# An antibody Fv against a HicA family toxin

The target is a HicA family toxin from a type II toxin-antitoxin system of Anaerolinea sp. Its binding site spans an arginine-rich helix and the neighbouring strands and loops.

Target sequence: MGRLTGFSGREVRRVAVETGWEHLRTTGDHFHYGKVGNPLNLSIPDHRSIAPGTLRQIIKTMGLTPDEFLRLAKK

Starting Fv: VH: QVQLKQSGPGLVQPGGSLSITCTVSGFSLTSYDMHWVRQSPGKGLEWLGVIRGGGSTLYNTPFTSRLSINKDNSKSQVFFKMNSLQSNDTAIYYCARAGPYESTYIAYWGQGTLVTVSA VL: DIQMTQSPVILSVSPGERVSFSCRASQSVDFVLHWYQQRTNGSPRLLIKYASILMSGIPSRFSGSGSGTDFTLSINSVESEDIADYYCQQTYSSRSTFGAGTKLELK

Co-folded model of the target and the binder:
């Protein structure tokens, strides 16, 4: 779906914190998050534009569908 | 209900040592990071260090040589010790619980322990 | 270290007025910025995490905004219980730092 283009790392990180992910640390150009009840950590790059394939994997790790992510990100 | 209770105020002579016990309830020390922050008229709020749920520690650089944080998970107690106090170490010292997981903001604060270093 | 600058030092307002507290970081902290309230003789209390997320139990008259270096805490209608000092804190860096605070007074 081409609608996952043009998102910045900051926009993705905002959705992460709004959906219960906690900032743990920032190393280099990556922000690291954890969430109670999820064994996976989330790593989101600090890029002006995140590649759609990378974004799709991040959205999946957050437990969201692409439609849910798009709705949260339009705020 | 989360509670953090600190041992009472202290009067310390210059060069002396400070020990504060923070007794917690309503959560397990293995599940949350515990921070220490002090508040003084001269420097305001100052982060001192953390002991993590797993027991590792990180100290703010100016304090690495004289600060020790330990805990006893079974007694729900965190122990703060600082050596070589001088007059500019006069402050209110707080123990503090982080947010969930390993987050670093402070969700709960103890009542504070006033420590006075007098000549 | 990342320096946090709060302004003004003191805010004097009448009950019911809207007020804003400013916090500026010496370098970007993204939105890893938190706001605390401290009443006289009390311990700090977390109001807002990550610049804009209001904590449970905090009145909805409080709000926060900003990212990067410029952040604002707002109270849309000040009440007498809001008399306190307000502090921002960045935790973007492993060496967390606080602003010097803004005191809220009622006229």
């Amino acid at each position: 779906m081409g609608r996952l283009t043009g998102f910045s790392g900051r926009e993705v990180r905002r959705v992460a914190v709004e959906t219960g992910w906690e900032h743990l640390r920032t190393t280099g150009d990556h922000f690291h998050y954890g969430k109670v009840g999820n064994p996976l950590n989330l790593s989101i790059p600090d890029h002006r534009s995140i590649a759609p394939g990378t974004l799709r994997q991040i959205i999946k790790t957050m437990g969201l569908t692409p439609d849910e992510f798009l709705r949260l990100a339009k705020k | 209900q989360v509670q953090l209770k600190q041992s009472g105020p202290g009067l310390v002579q210059p060069g002396g040592s400070l020990s504060i016990t923070c007794t917690v309830s309503g959560f397990s020390l293995t599940s949350y990071d515990m921070h220490w922050v002090r508040q003084s008229p001269g420097k305001g709020l100052e982060w001192l260090g953390v002991i993590r749920g797993g027991g590792s520690t990180l100290y703010n650089t100016p304090f690495t040589s004289r600060l020790s944080i330990n805990k006893d998970n079974s007694k729900s107690q965190v122990f703060f010790k600082m050596n070589s106090l001088q007059s500019n170490d006069t402050a209110i010292y707080y123990c503090a619980r982080a947010g969930p997981y390993e987050s670093t903001y402070i969700a709960y604060w103890g009542q504070g322990t006033l420590v006075t270093v007098s000549a | 270290d990342i320096q946090m600058t709060q302004s003004p030092v003191i805010l004097s307002v009448s009950p019911g007025e809207r007020v804003s507290f400013s916090c500026r970081a010496s370098q970007s902290v993204d939105f890893v910025l938190h706001w605390y309230q401290q009443r006289t003789n009390g311990s700090p209390r977390l109001l807002i995490k990550y610049a804009s997320i209001l904590m449970s139990g905090i009145p909805s008259r409080f709000s926060g905004s900003g990212s990067g270096t410029d952040f604002t805490l707002s109270i849309n209608s000040v009440e007498s219980e809001d008399i306190a000092d307000y502090y921002c804190q960045q935790t973007y860096s492993s060496r967390s730092t606080f602003g010097a605070g803004t005191k809220l007074e009622l006229k």

All structures and outcomes here come from computation, and none has been confirmed by experiment. Binder residues are marked HC (heavy chain) or LC (light chain), unmarked residues belong to the target, and numbering is sequential along each chain. The starting Fv is the current lead until a variant displaces it.

## The rim of the interface

Problem: If the binder carried HC M34V + HC G53T + HC E102G + LC S94G, would its predicted binding get stronger?

Solution: No, it would stay about the same, so the current lead stands. HC 34 (CDR-H1), HC 53 (CDR-H2) and LC 94 (CDR-L3) make no lasting target contact before or after. HC 102 in CDR-H3 only grazes L24 as either glutamate or glycine.

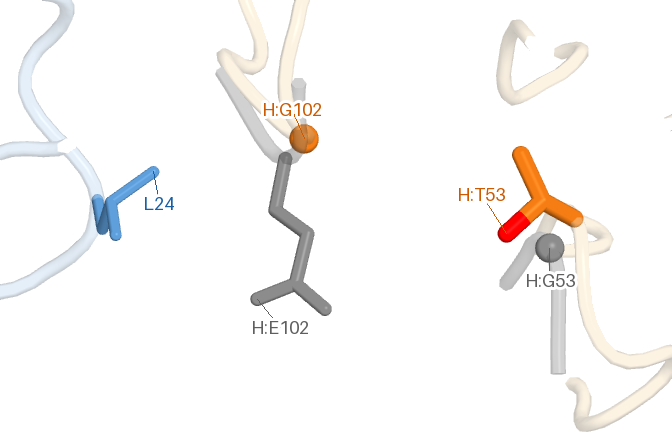
HC E102G and HC G53T are shown with target L24, with old side chains gray, new ones orange and target residues blue. Throughout, dashed lines are the polar contacts of just the one model drawn; the text follows the consensus of the predictions, so the two can differ.

## Around target E22

Problem: Is HC Y105L + LC D30V + LC Y50L + LC Y92S tolerated without loss of predicted affinity?

Solution: No, much of it is lost, and the model cannot place the variant reliably. In the current lead, HC Y105 and LC Y50 hydrogen-bond to E22, LC D30 forms salt bridges with R10 and R13, and LC Y92 rests against T26 and target F31. The mutations remove polar partners and aromatic surface together, so the blame cannot be divided.

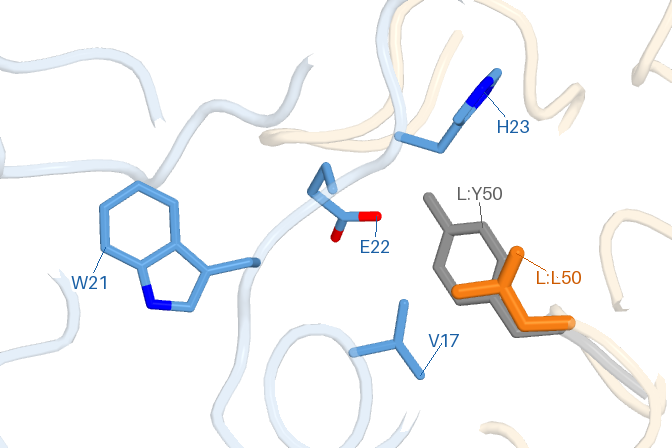
LC Y50L is shown with target V17, W21, E22 and H23, the variant laid onto the earlier pose.

Problem: What happens to predicted binding with LC Y50L alone?

Solution: It deteriorates sharply, again with no reliable pose. This CDR-L2 tyrosine lies against V17, E22 and H23 and hydrogen-bonds to E22 and the H23 backbone. Leucine has neither the flat ring nor the hydroxyl, which probably explains the loss.

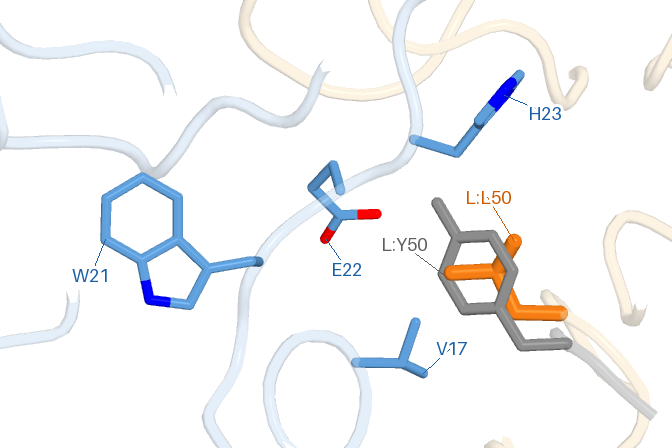
LC Y50L is shown with target V17, W21, E22 and H23.

Problem: Would HC Y105R be preferred over the current lead?

Solution: Yes, it is predicted to bind better and becomes the current lead. The CDR-H3 tyrosine touched and hydrogen-bonded to E22, whereas arginine forms a salt bridge with it. Pairing that carboxylate with a positive charge seems to outweigh a lost contact between LC F31 and R10.

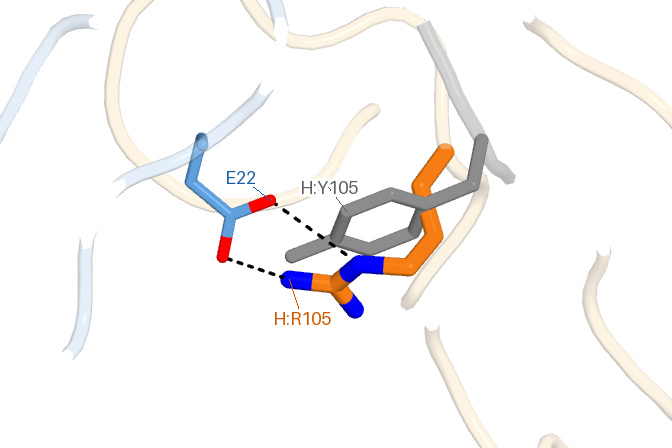
HC Y105R is shown with target E22.

## CDR-L1 and CDR-H3

Problem: If the binder carried LC D30E, would its predicted binding get stronger?

Solution: No, it would weaken greatly. The CDR-L1 aspartate forms salt bridges with R10 and R13 and touches target F31. Glutamate keeps the R13 bridge but merely leans on R10 and leaves F31, while LC Y92 loses T26. The charge is unchanged, so the extra methylene probably spoils the fit.

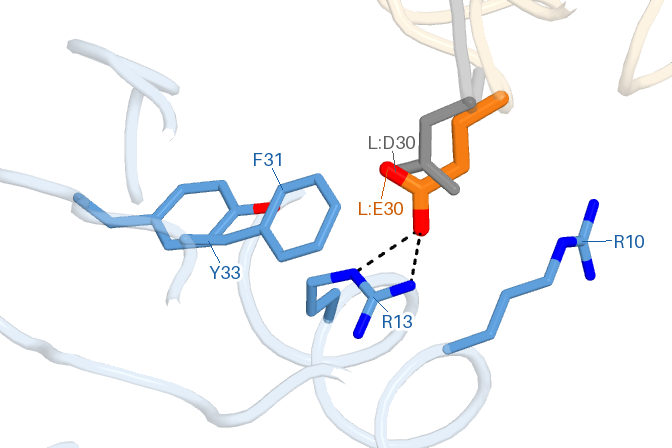
LC D30E is shown with target R10, R13, F31 and Y33.

Problem: Is HC Y101F + HC S103T + HC R105V + LC F31L tolerated without loss of predicted affinity?

Solution: No, the loss is large and the pose uncertain. In the current lead, HC Y101 lies along G34, K35 and V36, HC S103 touches E22, and LC F31 covers R13, R14 and V17. Valine cannot keep the HC R105 salt bridge to E22, a plausible cause that this combination does not isolate.

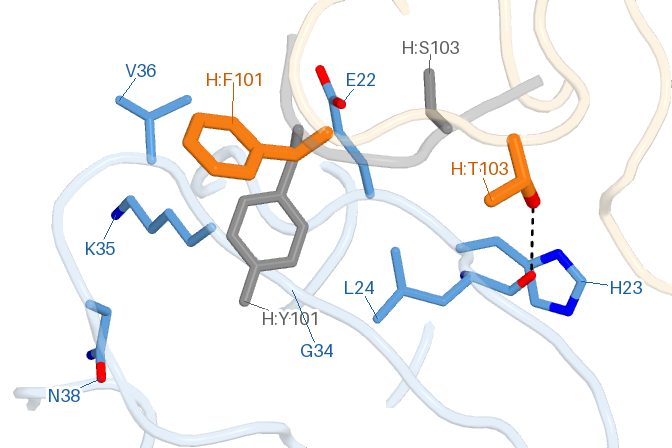
HC Y101F and HC S103T are shown with target E22, H23, L24, G34, K35, V36 and N38.

## The target helix and the loop at V36

Problem: What happens to predicted binding with LC S52Y?

Solution: It improves, and this variant becomes the current lead. The CDR-L2 serine hydrogen-bonded to R14. Tyrosine instead lies against R14 and E18 and hydrogen-bonds to E18. These residues sit one helical turn apart, and a ring that spans them probably buries more surface while keeping a polar contact.

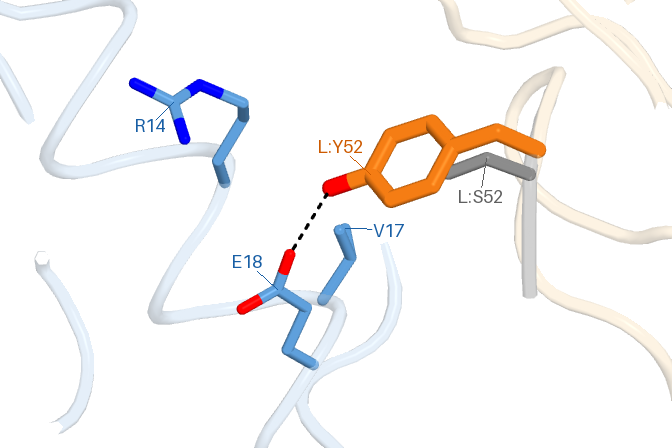
LC S52Y is shown with target R14, V17 and E18.

Problem: Would LC D30Y be preferred over the current lead?

Solution: No, the current lead is predicted to bind far better, and the variant has no dependable pose. Tyrosine cannot reproduce the aspartate's salt bridges to R10 and R13. Taken with the glutamate result, this suggests the position needs a short acidic side chain.

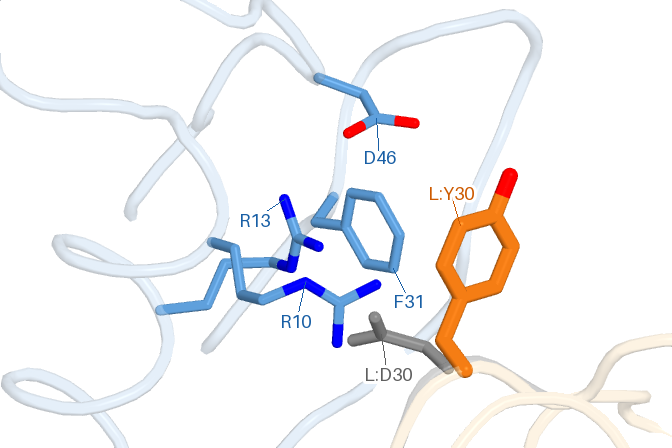
LC D30Y is shown with target R10, R13, F31 and D46, the variant laid onto the earlier pose.

Problem: If the binder carried HC Y101G, would its predicted binding get stronger?

Solution: No, it would stay about the same, and the mutation is not kept. In the current lead this tyrosine only brushes L24, K35 and V36, and glycine still brushes V36. A ring so loosely engaged apparently contributes little.

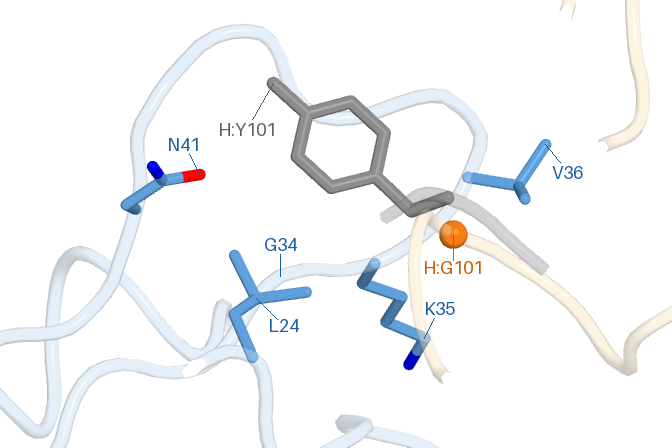
HC Y101G is shown with target L24, G34, K35, V36 and N41.

Problem: Is LC Y52D tolerated without loss of predicted affinity?

Solution: No, affinity is expected to fall steeply. The tyrosine's contacts with R14 and E18 vanish, and the binder adopts a different pose in which the aspartate pairs with R10. Losing the ring and bringing a negative charge near E18 may both disfavor the earlier pose.

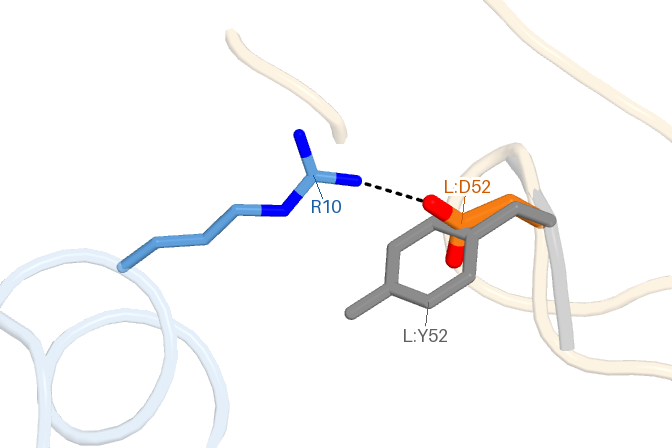
LC Y52D is shown with target R10, the old binder laid onto the new pose.

Problem: What happens to predicted binding with LC F31Y?

Solution: It deteriorates severely. The CDR-L1 phenylalanine lies across R13, R14 and V17, whereas tyrosine touches and hydrogen-bonds to R10 instead. The hydroxyl may fit poorly against V17 and the nonpolar stems of the arginines, and the new hydrogen bond does not appear to compensate.

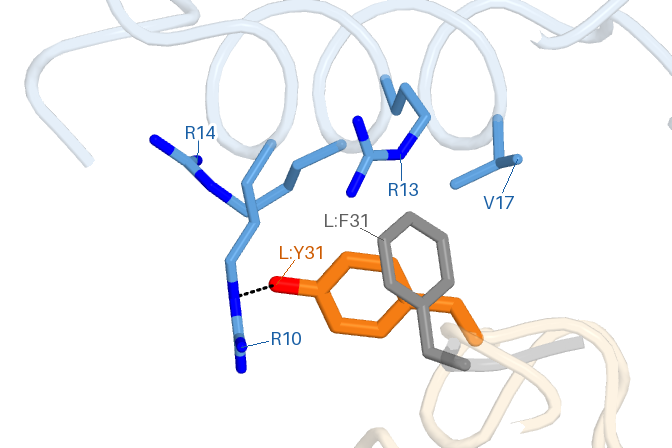
LC F31Y is shown with target R10, R13, R14 and V17.

Problem: Would HC Y101T + HC S103T + LC Y50F + LC I53A be preferred over the current lead?

Solution: No, its predicted binding is far weaker and its placement unreliable. HC Y101 and HC S103 make only glancing contacts in the current lead, so suspicion falls on CDR-L2. Phenylalanine lacks the hydroxyl that LC Y50 offers to the E22 and H23 region, and alanine offers less surface to V17 and E18 than LC I53. Neither effect is isolated.

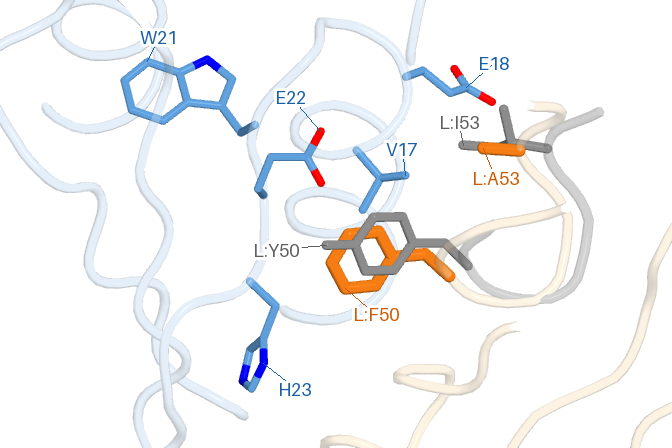
LC Y50F and LC I53A are shown with target V17, E18, W21, E22 and H23.

Problem: If the binder carried LC I53F, would its predicted binding get stronger?

Solution: No, it would weaken. Phenylalanine keeps the isoleucine's contacts with V17 and E18 and adds R14, but neighbouring LC Y52 loses its hold on E18, hydrogen bond included. The two rings probably compete for the same stretch of helix.

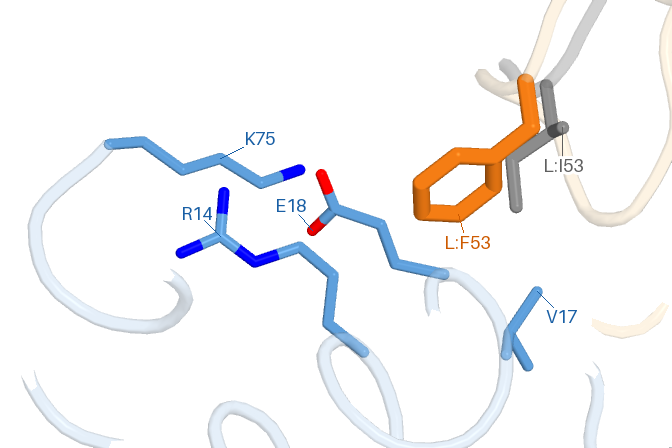
LC I53F is shown with target R14, V17, E18 and K75.

## CDR-H3 and the light-chain loops

Problem: Is HC P100Y + LC F31L + LC M55V + LC T91S tolerated without loss of predicted affinity?

Solution: Yes, predicted affinity even improves, giving a new current lead. The CDR-H3 proline touched E22 and V36. Tyrosine keeps both, extends over L24, G34 and K35, and hydrogen-bonds to the K35 backbone. LC L31 meets R13, R14 and V17 more lightly than phenylalanine did, while LC D30 settles against R13. LC 55 stays clear of the target, and LC 91 still just grazes H23. The tyrosine is the likeliest source of the gain, though it is not tested alone.

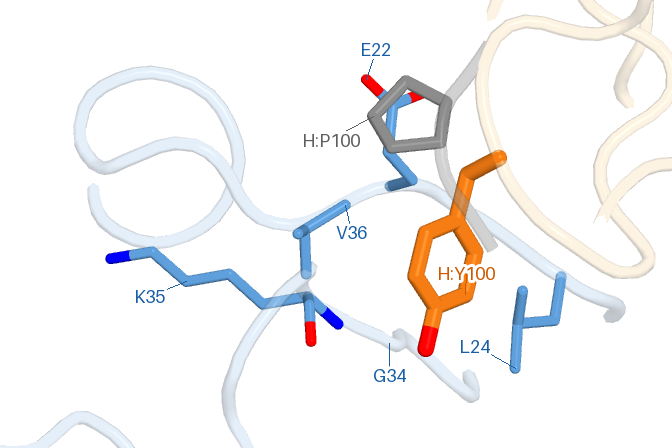
HC P100Y is shown with target E22, L24, G34, K35 and V36.

Problem: What happens to predicted binding with HC Y100Q + HC R105A + LC V32Q + LC Y52F?

Solution: It drops steeply, no trustworthy pose emerges, and the current lead stands. The mutations remove the HC Y100 ring, the HC R105 charge that pairs with E22 and the LC Y52 hydroxyl facing E18. They also put a longer, polar side chain where LC V32 meets H23. Any of these could contribute.

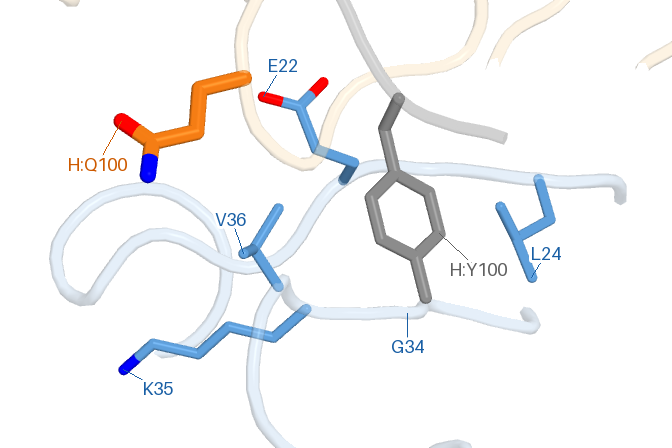
HC Y100Q is shown with target E22, L24, G34, K35 and V36, the variant laid onto the earlier pose.

## The assembled interface

The best design carries HC P100Y + HC Y105R + LC F31L + LC S52Y + LC M55V + LC T91S. It is predicted to bind far better than the starting Fv, with a confidently modelled interface.

Final Fv: VH: QVQLKQSGPGLVQPGGSLSITCTVSGFSLTSYDMHWVRQSPGKGLEWLGVIRGGGSTLYNTPFTSRLSINKDNSKSQVFFKMNSLQSNDTAIYYCARAGYYESTRIAYWGQGTLVTVSA VL: DIQMTQSPVILSVSPGERVSFSCRASQSVDLVLHWYQQRTNGSPRLLIKYAYILVSGIPSRFSGSGSGTDFTLSINSVESEDIADYYCQQSYSSRSTFGAGTKLELK

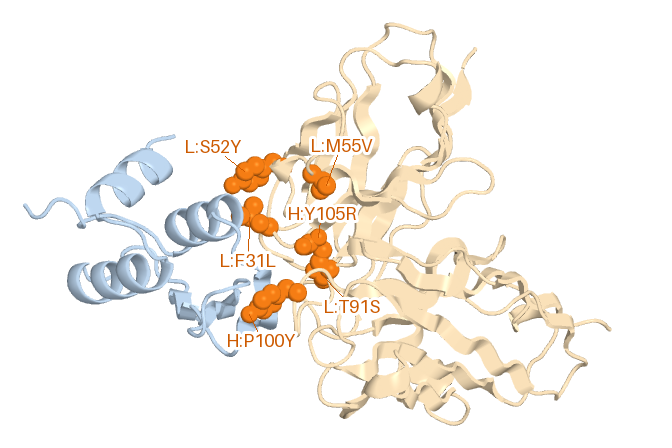
The final complex is shown with the target pale blue, the binder pale orange and side chains that differ from the start as orange spheres.

## What the target wants

Around E22 and H23, the predictions favor tyrosine at LC 50 and a positively charged arginine at HC 105. Along the helix they favor a short acid at LC 30 facing R13, tyrosine at LC 52 spanning R14 and E18, and isoleucine at LC 53 against V17. LC 31 appears to suit a nonpolar side chain: phenylalanine or, in combination with other mutations, leucine.

Tyrosine at HC 100 probably helps by covering L24 and G34 to V36, while HC 101 can do without its ring. LC V32 against H23, LC Y92 against T26 and target F31, and an HC E102 salt bridge to R25 also feature in the final model, though none is tested alone.

The predictions disfavor leucine at LC 50, glutamate or tyrosine at LC 30, tyrosine at LC 31, aspartate at LC 52 and phenylalanine at LC 53 beside LC Y52. On this surface, a new contact appears worthwhile only if it outweighs those it displaces.